# Designing an antibody against a DUF1643 protein

The target is a DUF1643 domain-containing protein from Eubacteriales: MSMANTIETNSTVKTTAVFSKNRKDRYLLKAEWDSNKKSFAIIMTFPSSADELTLNQTTMLVSNEAIKNDFGSVSIVNVFSSINNEAPKIDKTNTSIVMRECENADTIIVAYGRNTSHEEEKRTF

The starting antibody Fv, with VH and VL each numbered sequentially: VH: QVQLVQSGAEVKKPGASVKLSCKASGFTSNVYAISWVRQAPGQGLEWMGEIVLQLGTTNYAQKFQGRVTITADTSTSTAYMELSSLRSEDTAVYYCARSLPLIVPEYPPRIRFVLSSWGQGTLVTVSS VL: DIQMTQSPSSLSASVGDKVTITCHASQGISDNLAWYQQKPGKAPKPLIYAADDLMSGVPSRFSGGGSGADYTLTISSLQPEDFATYYCQQYYSLPLTFGQGTKVEIK

A model of the two together, with the target as the first chain:
Amino acid sequence: MSMANTIETNSTVKTTAVFSKNRKDRYLLKAEWDSNKKSFAIIMTFPSSADELTLNQTTMLVSNEAIKNDFGSVSIVNVFSSINNEAPKIDKTNTSIVMRECENADTIIVAYGRNTSHEEEKRTF
Amino acid sequence: QVQLVQSGAEVKKPGASVKLSCKASGFTSNVYAISWVRQAPGQGLEWMGEIVLQLGTTNYAQKFQGRVTITADTSTSTAYMELSSLRSEDTAVYYCARSLPLIVPEYPPRIRFVLSSWGQGTLVTVSS
Amino acid sequence: DIQMTQSPSSLSASVGDKVTITCHASQGISDNLAWYQQKPGKAPKPLIYAADDLMSGVPSRFSGGGSGADYTLTISSLQPEDFATYYCQQYYSLPLTFGQGTKVEIK
């Protein structure tokens, strides 16, 4: 079939995940789609099991809000590094990665310790 | 990088008030906190208070409670600090600083702040 | 409030010297400690957070140490640009409090 009345568009997203060796901790989940745009970091409480390929609903919603607001990347970091809040612990590697991502971001959202509803969470993006 | 540009020097008489401004590029999120820190001539640094922009919450050092008011206008990317009932001891350079949220690995988690980017400072002189 | 006490108040040193500054908190602060450098007429610049983690772009000759209530800043080989006043600061609790400063002067 001729494609005379169609257009094809393409995009590339580079995703990065940083885990502990045993993969029980996730320190970072980052997606980048436009290095010429502002960067966005969000701090949550516990990581999910999502990785650089396998997204979950939270990762998808945060990334879509970043795109909608004209950001070029999103970094998802957490207060605790243990996946699915299994055995929360103090982790200095996590502290260093959170600080690095926040230092480098143009915008930082803290999404823990807040009295938030779905409406308030949507509004903070 | 966040850049903070403060308003110019002020000369005030005892009993007056002063309102300083601090304009930030990238001042677009309710997540940032802005702190105000002063430094009297030849002296050290003294934290006065903060505004947590995401929540609109203010926290003041007890020494300044009742005299200091910190506000922000996100539409202009500007924070303000007003200090009333000025005394000669209030003569100082006043800095605004962007607070980076820092994770303290404690349970339950709480927001802590490192003062990452500082404005150039504003000299306020209080004399009769 | 948490009181922060630095030692010494000032020191004289030569380029190439190792310099150590100490900071004592009136209670344990669980590594919630930052170090700042301030040059005359300039705003402070953060060097270290979390007691021993360097801010981005800070030279590796700077290092932090200590735990609990007692912390150190070390400059392993002093350079001409390192002559400044250094402040420690706790962020364990509000109000945020600073040490009184340590002036590092050229000998």

All structures and binding outcomes here are computed predictions, not measurements.

## Loops of VH and VL

Problem 1. What do VH L55I + V114R, in CDR-H2 and CDR-H3, do to the starting design?

Solution. They make it a poorer predicted binder. One mutation moves a side-chain branch and the other replaces a small hydrophobe with a long cation. Neither design can be placed reliably on the target, so contacts offer no explanation.

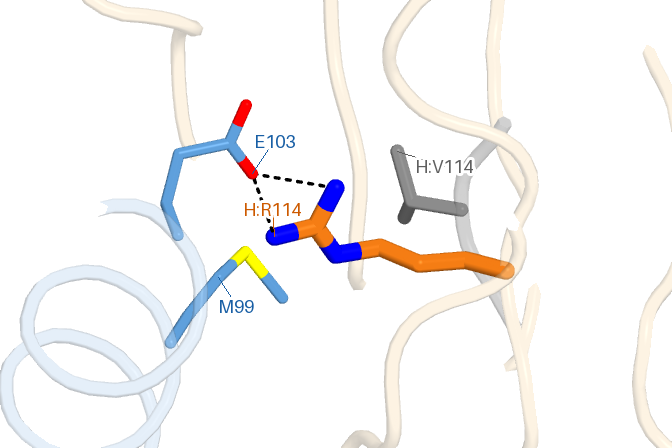
VH V114R with target M99 and E103, showing the old side chain in gray, the new one in orange and target residues in blue. Each close-up shows one of several predicted models, with close polar atoms joined by dashes; some don't hold up in repeat predictions, and the text doesn't count them.

Problem 2. How does the starting design respond to VH L100P + P109I, both in CDR-H3?

Solution. The result is a poorer predicted binder. Proline restricts the backbone, so relocating one could reshape the loop, but both poses are too uncertain to confirm this.

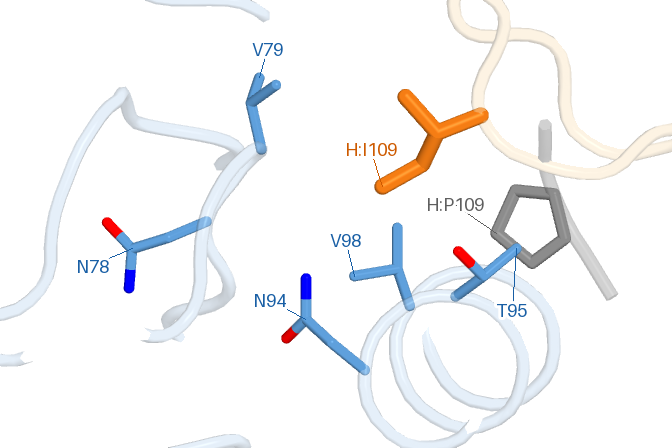
VH P109I with target V79, T95 and V98, the old binder overlaid on the new pose.

Problem 3. What about VH V31T + VL D53N, in CDR-H1 and CDR-L2?

Solution. Predicted binding is about the same, and the starting design stays. The mutations add a hydroxyl and remove a charge while roughly preserving shape. The pose remains unresolved.

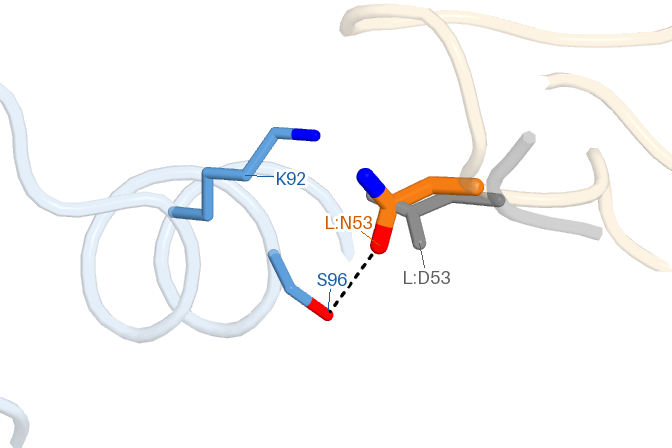
VL D53N with target K92 and S96.

Problem 4. How does VH S29R + Y32E, in CDR-H1, fare?

Solution. This variant is a poorer predicted binder. The loop gains charged side chains and loses an aromatic ring, but without a dependable pose the cause is unclear.

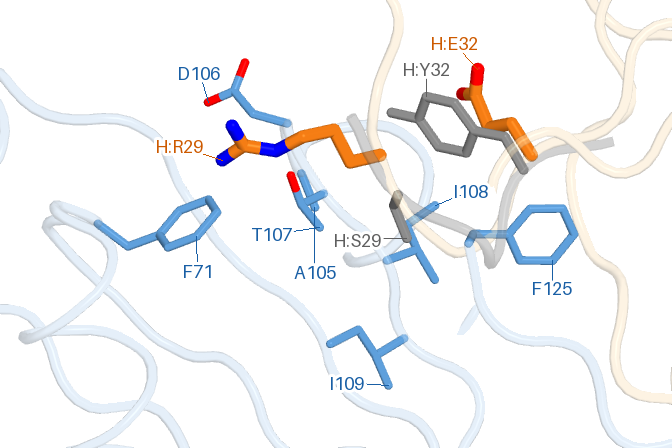
VH S29R + Y32E with target D106, I108, I109 and F125.

## CDR-L2

Problem 5. What follows from VL M55N alone?

Solution. A poorer predicted binder follows. Replacing flexible, nonpolar methionine with a short amide is unfavorable here, although the still uncertain placement cannot show why.

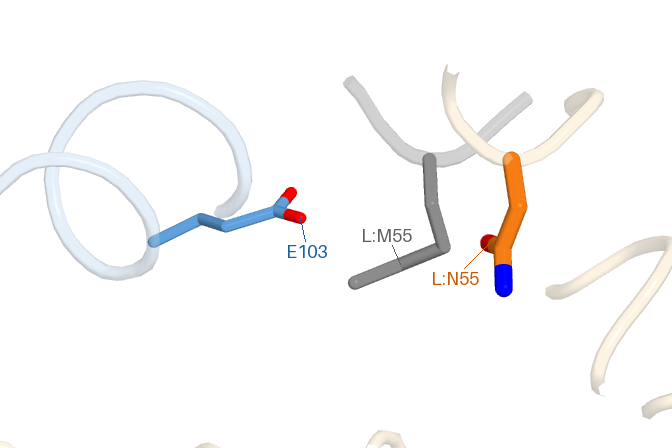
VL M55N with target E103.

Problem 6. What is the effect of VL D53L?

Solution. It gives a far better predicted binder, which becomes the best design so far. A defined pose emerges, with VL L53 resting against target helix residues T95 and S96. Aspartate is costly to bury, whereas leucine can cover this surface without needing polar partners. Asparagine, tried alongside VH V31T, brought no gain, which suggests that nonpolar contact matters beyond the removal of charge.

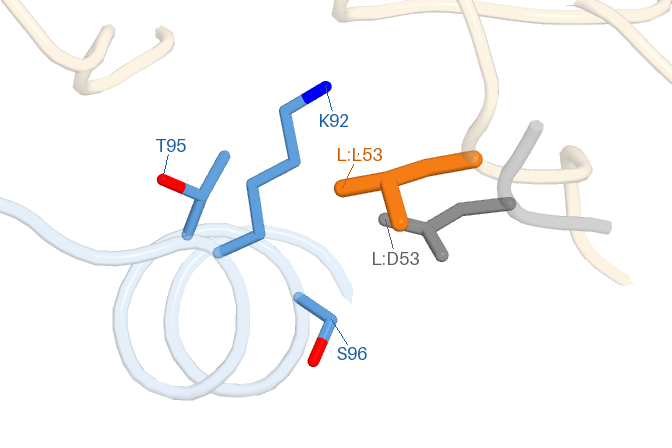
VL D53L with target K92, T95 and S96.

Problem 7. With that leucine in place, how does VL D52E + L53P compare?

Solution. It is a poorer predicted binder. VL E52 keeps the salt bridge that D52 made to target K92, but VL P53 only grazes S96, where leucine covered T95 and S96. The pose shifts, and K92 loses its contact with VL D31 and its hydrogen bond to the VL A50 backbone. Proline's short reach and rigidity are plausible causes, though the mutations are not tested separately.

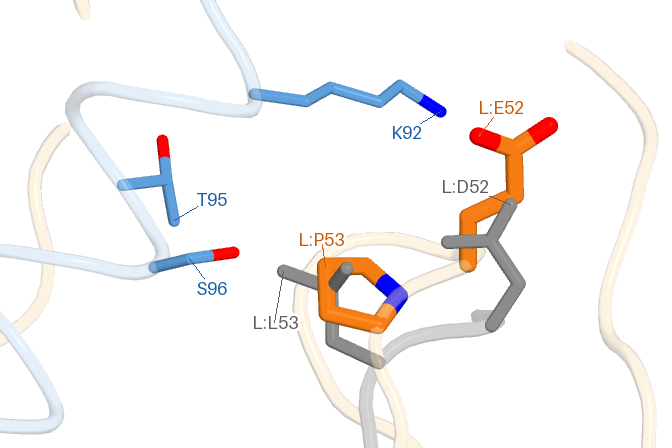
VL L53P + D52E with target K92, T95 and S96.

## CDR-H1, CDR-H2 and CDR-L2

Problem 8. What happens with VH Y32F + L55F?

Solution. The pair yields a better predicted binder, and both mutations are carried forward. VH F32 retains the tyrosine's contact with target strand residue V110 and also reaches F125. VH F55 meets F125 too, where leucine had no consistent partner. Nonpolar rings probably suit this hydrophobic patch, but neither mutation can be credited alone.

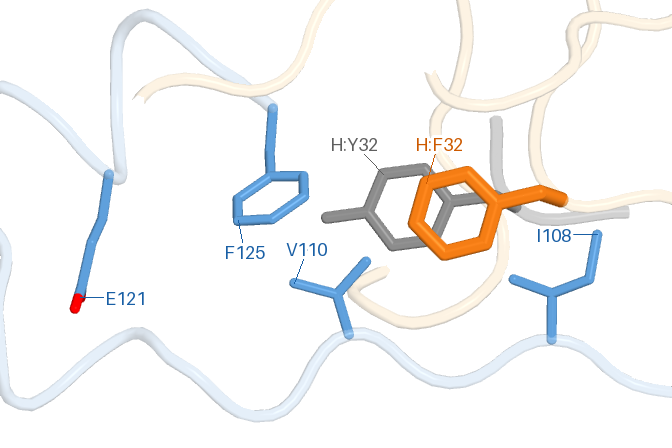
VH Y32F with target I108, V110, E121 and F125.

Problem 9. Where does VH F55Y + VL L53D stand against the best design so far?

Solution. It is a far poorer predicted binder. VH Y55 still lies against target F125, but VL D53 makes only faint contact with K92, T95 and S96, which leucine covered. VL Y49 loses T95, although VH I103 gains V98. Given the large effect of VL D53L alone, its reversal is the likelier cause. Even with a lysine nearby, this site appears to prefer a hydrophobe.

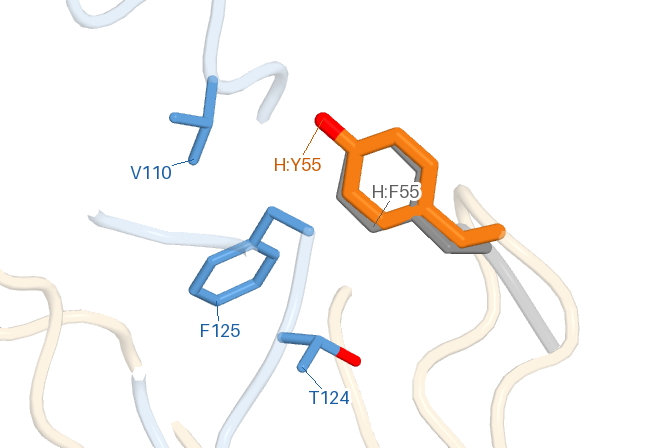
VH F55Y with target V110, T124 and F125.

## CDR-H3 and the region around CDR-L2

Problem 10. What comes of VH P105W + VL Y49G, in CDR-H3 and the VL framework?

Solution. The design becomes a poorer predicted binder. VH W105 keeps the proline's contact with target loop residue I90 and adds F80. VL G49, however, scarcely reaches M99, whereas tyrosine lay against T95 and M99.

The pose moves: VL L53 and M55 pick up M99 and VH I103 gains V98, while VH L100 loses M99, VH I111 loses Y112 and VL L53 loses K92. Removing the tyrosine may leave the helix less well supported, but the bulky tryptophan could also be responsible.

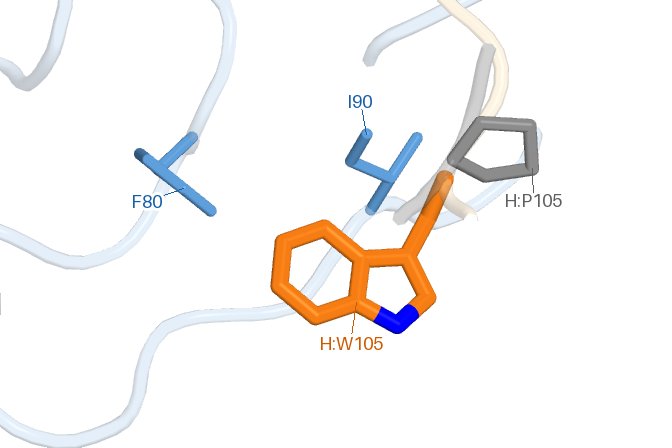
VH P105W with target F80 and I90.

Problem 11. How does VL D52N affect the design?

Solution. Predicted binding is essentially unchanged, so aspartate is retained. Its salt bridge and close contact with target K92 give way to a hydrogen bond from asparagine, and VH I103 gains I43. A neutral polar partner for this lysine apparently serves about as well as a charged one.

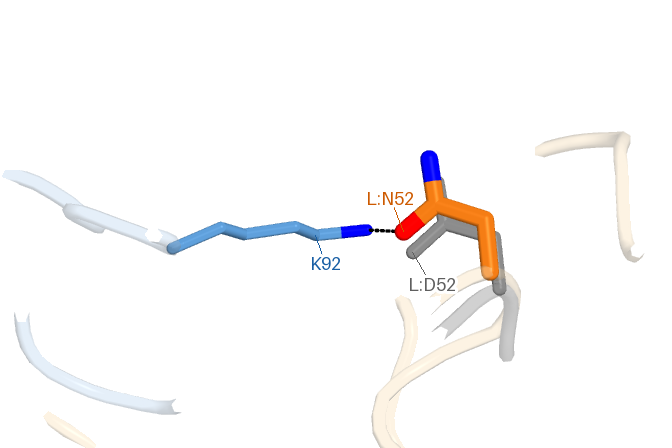
VL D52N with target K92.

Problem 12. What do VH L102W + Y107K, both in CDR-H3, produce?

Solution. They produce a poorer predicted binder. VH position 102 trades target M99 for T95, position 107 trades F80 for P88, and VH F55 gains E121. Leucine may fit against methionine more readily than a broad indole does, and lysine cannot reproduce an aromatic pairing. The effect of each remains unknown.

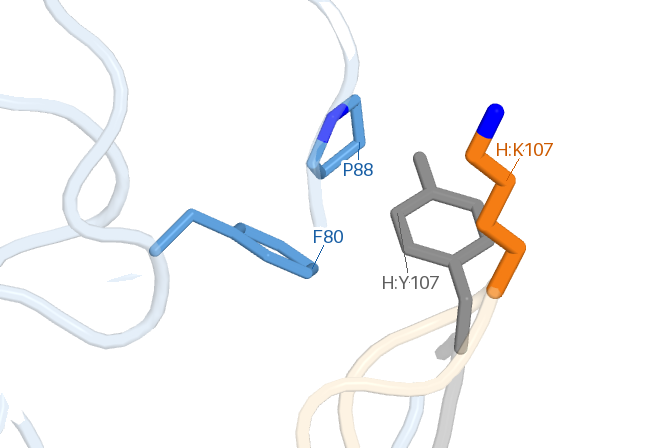
VH Y107K with target F80 and P88.

Problem 13. How does VH I111L + VL A51V, in CDR-H3 and CDR-L2, perform?

Solution. This is a better predicted binder and becomes the best design so far. VH L111 keeps target V110 but gives up Y112, and VL V51, like alanine, only brushes K92. Elsewhere VH I103 gains V98, while VL D31 loses its salt bridge to K92. These contacts do not clearly explain the gain; a subtle adjustment of hydrophobic fit is one possibility.

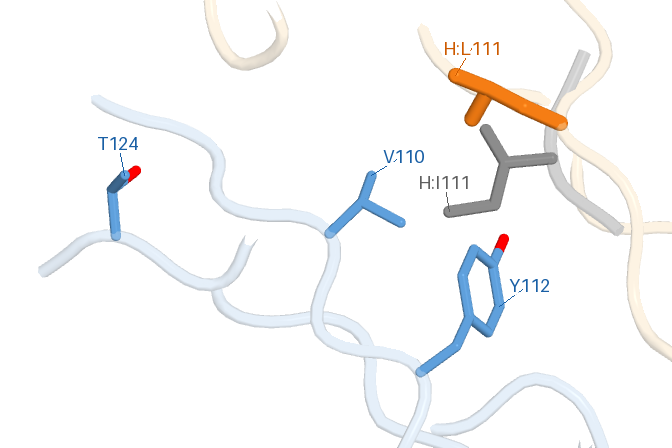
VH I111L with target V110, Y112 and T124.

Problem 14. What results from VH Y107K + VL Y49V?

Solution. A poorer predicted binder results. VH K107 reaches target I90, where tyrosine merely skimmed F80, and VL V49 retains little of the tyrosine's contact with M99. The pose shifts: VH F32 loses I108, VH P109 loses Y112 and VH V114 loses M99. In exchange, VH P108 meets F80 and the VH I103 backbone hydrogen-bonds to T95.

Both smaller replacements for VL Y49 accompany a shifted pose, suggesting that the ring helps seat the antibody. However, neither is tested alone, and VH Y107K also appears in another poorer variant.

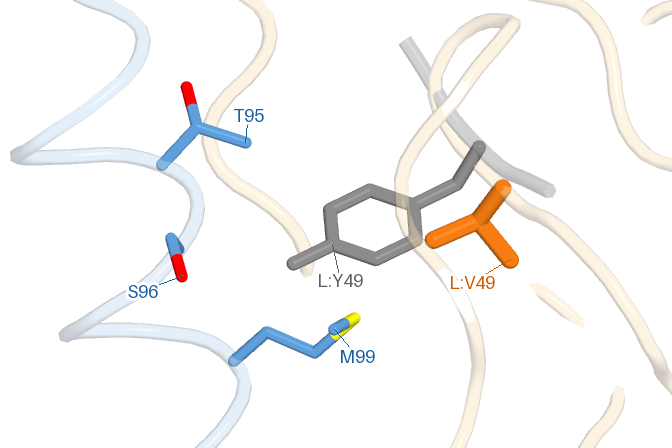
VL Y49V with target T95, S96 and M99.

Problem 15. What does VH Y107S do on its own?

Solution. It leaves predicted binding about level, and tyrosine stays. Serine has no lasting target contact, but the ring's contact with F80 was already marginal. New hydrogen bonds join VH R98 to the target D106 backbone and the VH I103 backbone to T95. The ring therefore seems dispensable in this design.

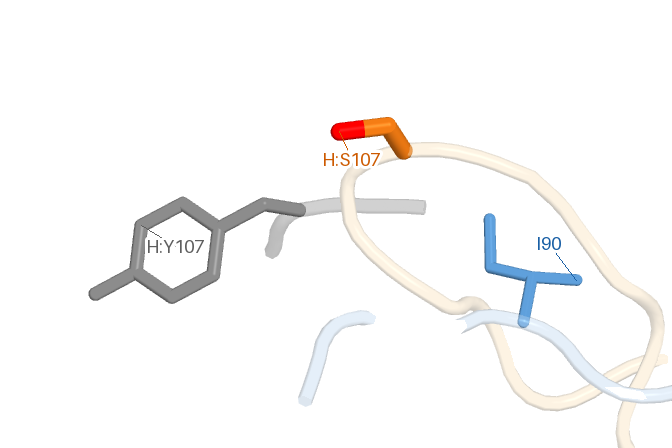
VH Y107S with target I90, the old binder overlaid on the new pose.

## The whole interface

The best design overall comes from trial 13 and carries VH Y32F + L55F + I111L and VL A51V + D53L. It is a far better predicted binder than the start, with a moderately confident modelled interface.

Its sequence is: VH: QVQLVQSGAEVKKPGASVKLSCKASGFTSNVFAISWVRQAPGQGLEWMGEIVLQFGTTNYAQKFQGRVTITADTSTSTAYMELSSLRSEDTAVYYCARSLPLIVPEYPPRLRFVLSSWGQGTLVTVSS VL: DIQMTQSPSSLSASVGDKVTITCHASQGISDNLAWYQQKPGKAPKPLIYAVDLLMSGVPSRFSGGGSGADYTLTISSLQPEDFATYYCQQYYSLPLTFGQGTKVEIK

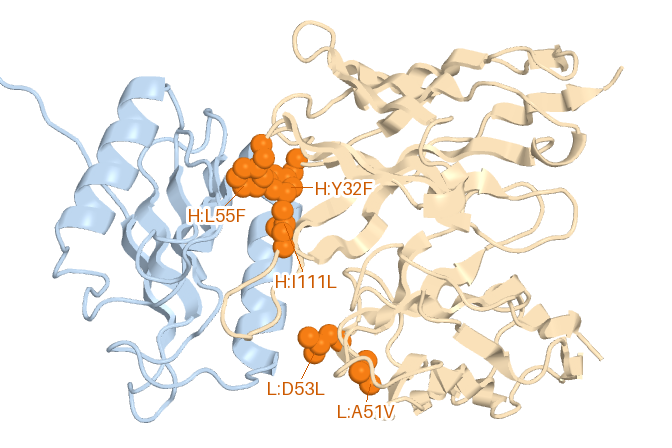
The final complex, with the target pale blue, the binder pale orange and side chains that differ from the start as orange spheres.

The predictions favor a largely hydrophobic surface with polar partners at its edges. On the target helix, the clearest preference is for a nonpolar side chain such as leucine at VL 53, against K92 and T95. Target M99 is covered by the VL Y49 ring and aliphatic VH L102 and V114. Target K92 takes hydrogen bonds from the VL A50 backbone and from VL 52, where aspartate or asparagine serves, and E103 takes one from VL S56.

Over the target's strands and loops, the models favor hydrophobes: VH F32 and L111 at V110, VH P101 at I43 and I108, and VH I103 among I43, V79, T95 and V98. VH P105 covers F80 and I90, and VH P109 covers V79 and Y112. VH Q54 adds a hydrogen bond to the V110 backbone. VH F55 arrives with a predicted gain, although its F125 contact is not among those of the final model.

The predictions argue against aspartate at VL 53 and asparagine at VL 55. With less certainty, because the mutations came in pairs, they also disfavor proline at VL 53, small residues at VL 49, added charges in CDR-H1, and tryptophans, new positive charges or relocated prolines in CDR-H3.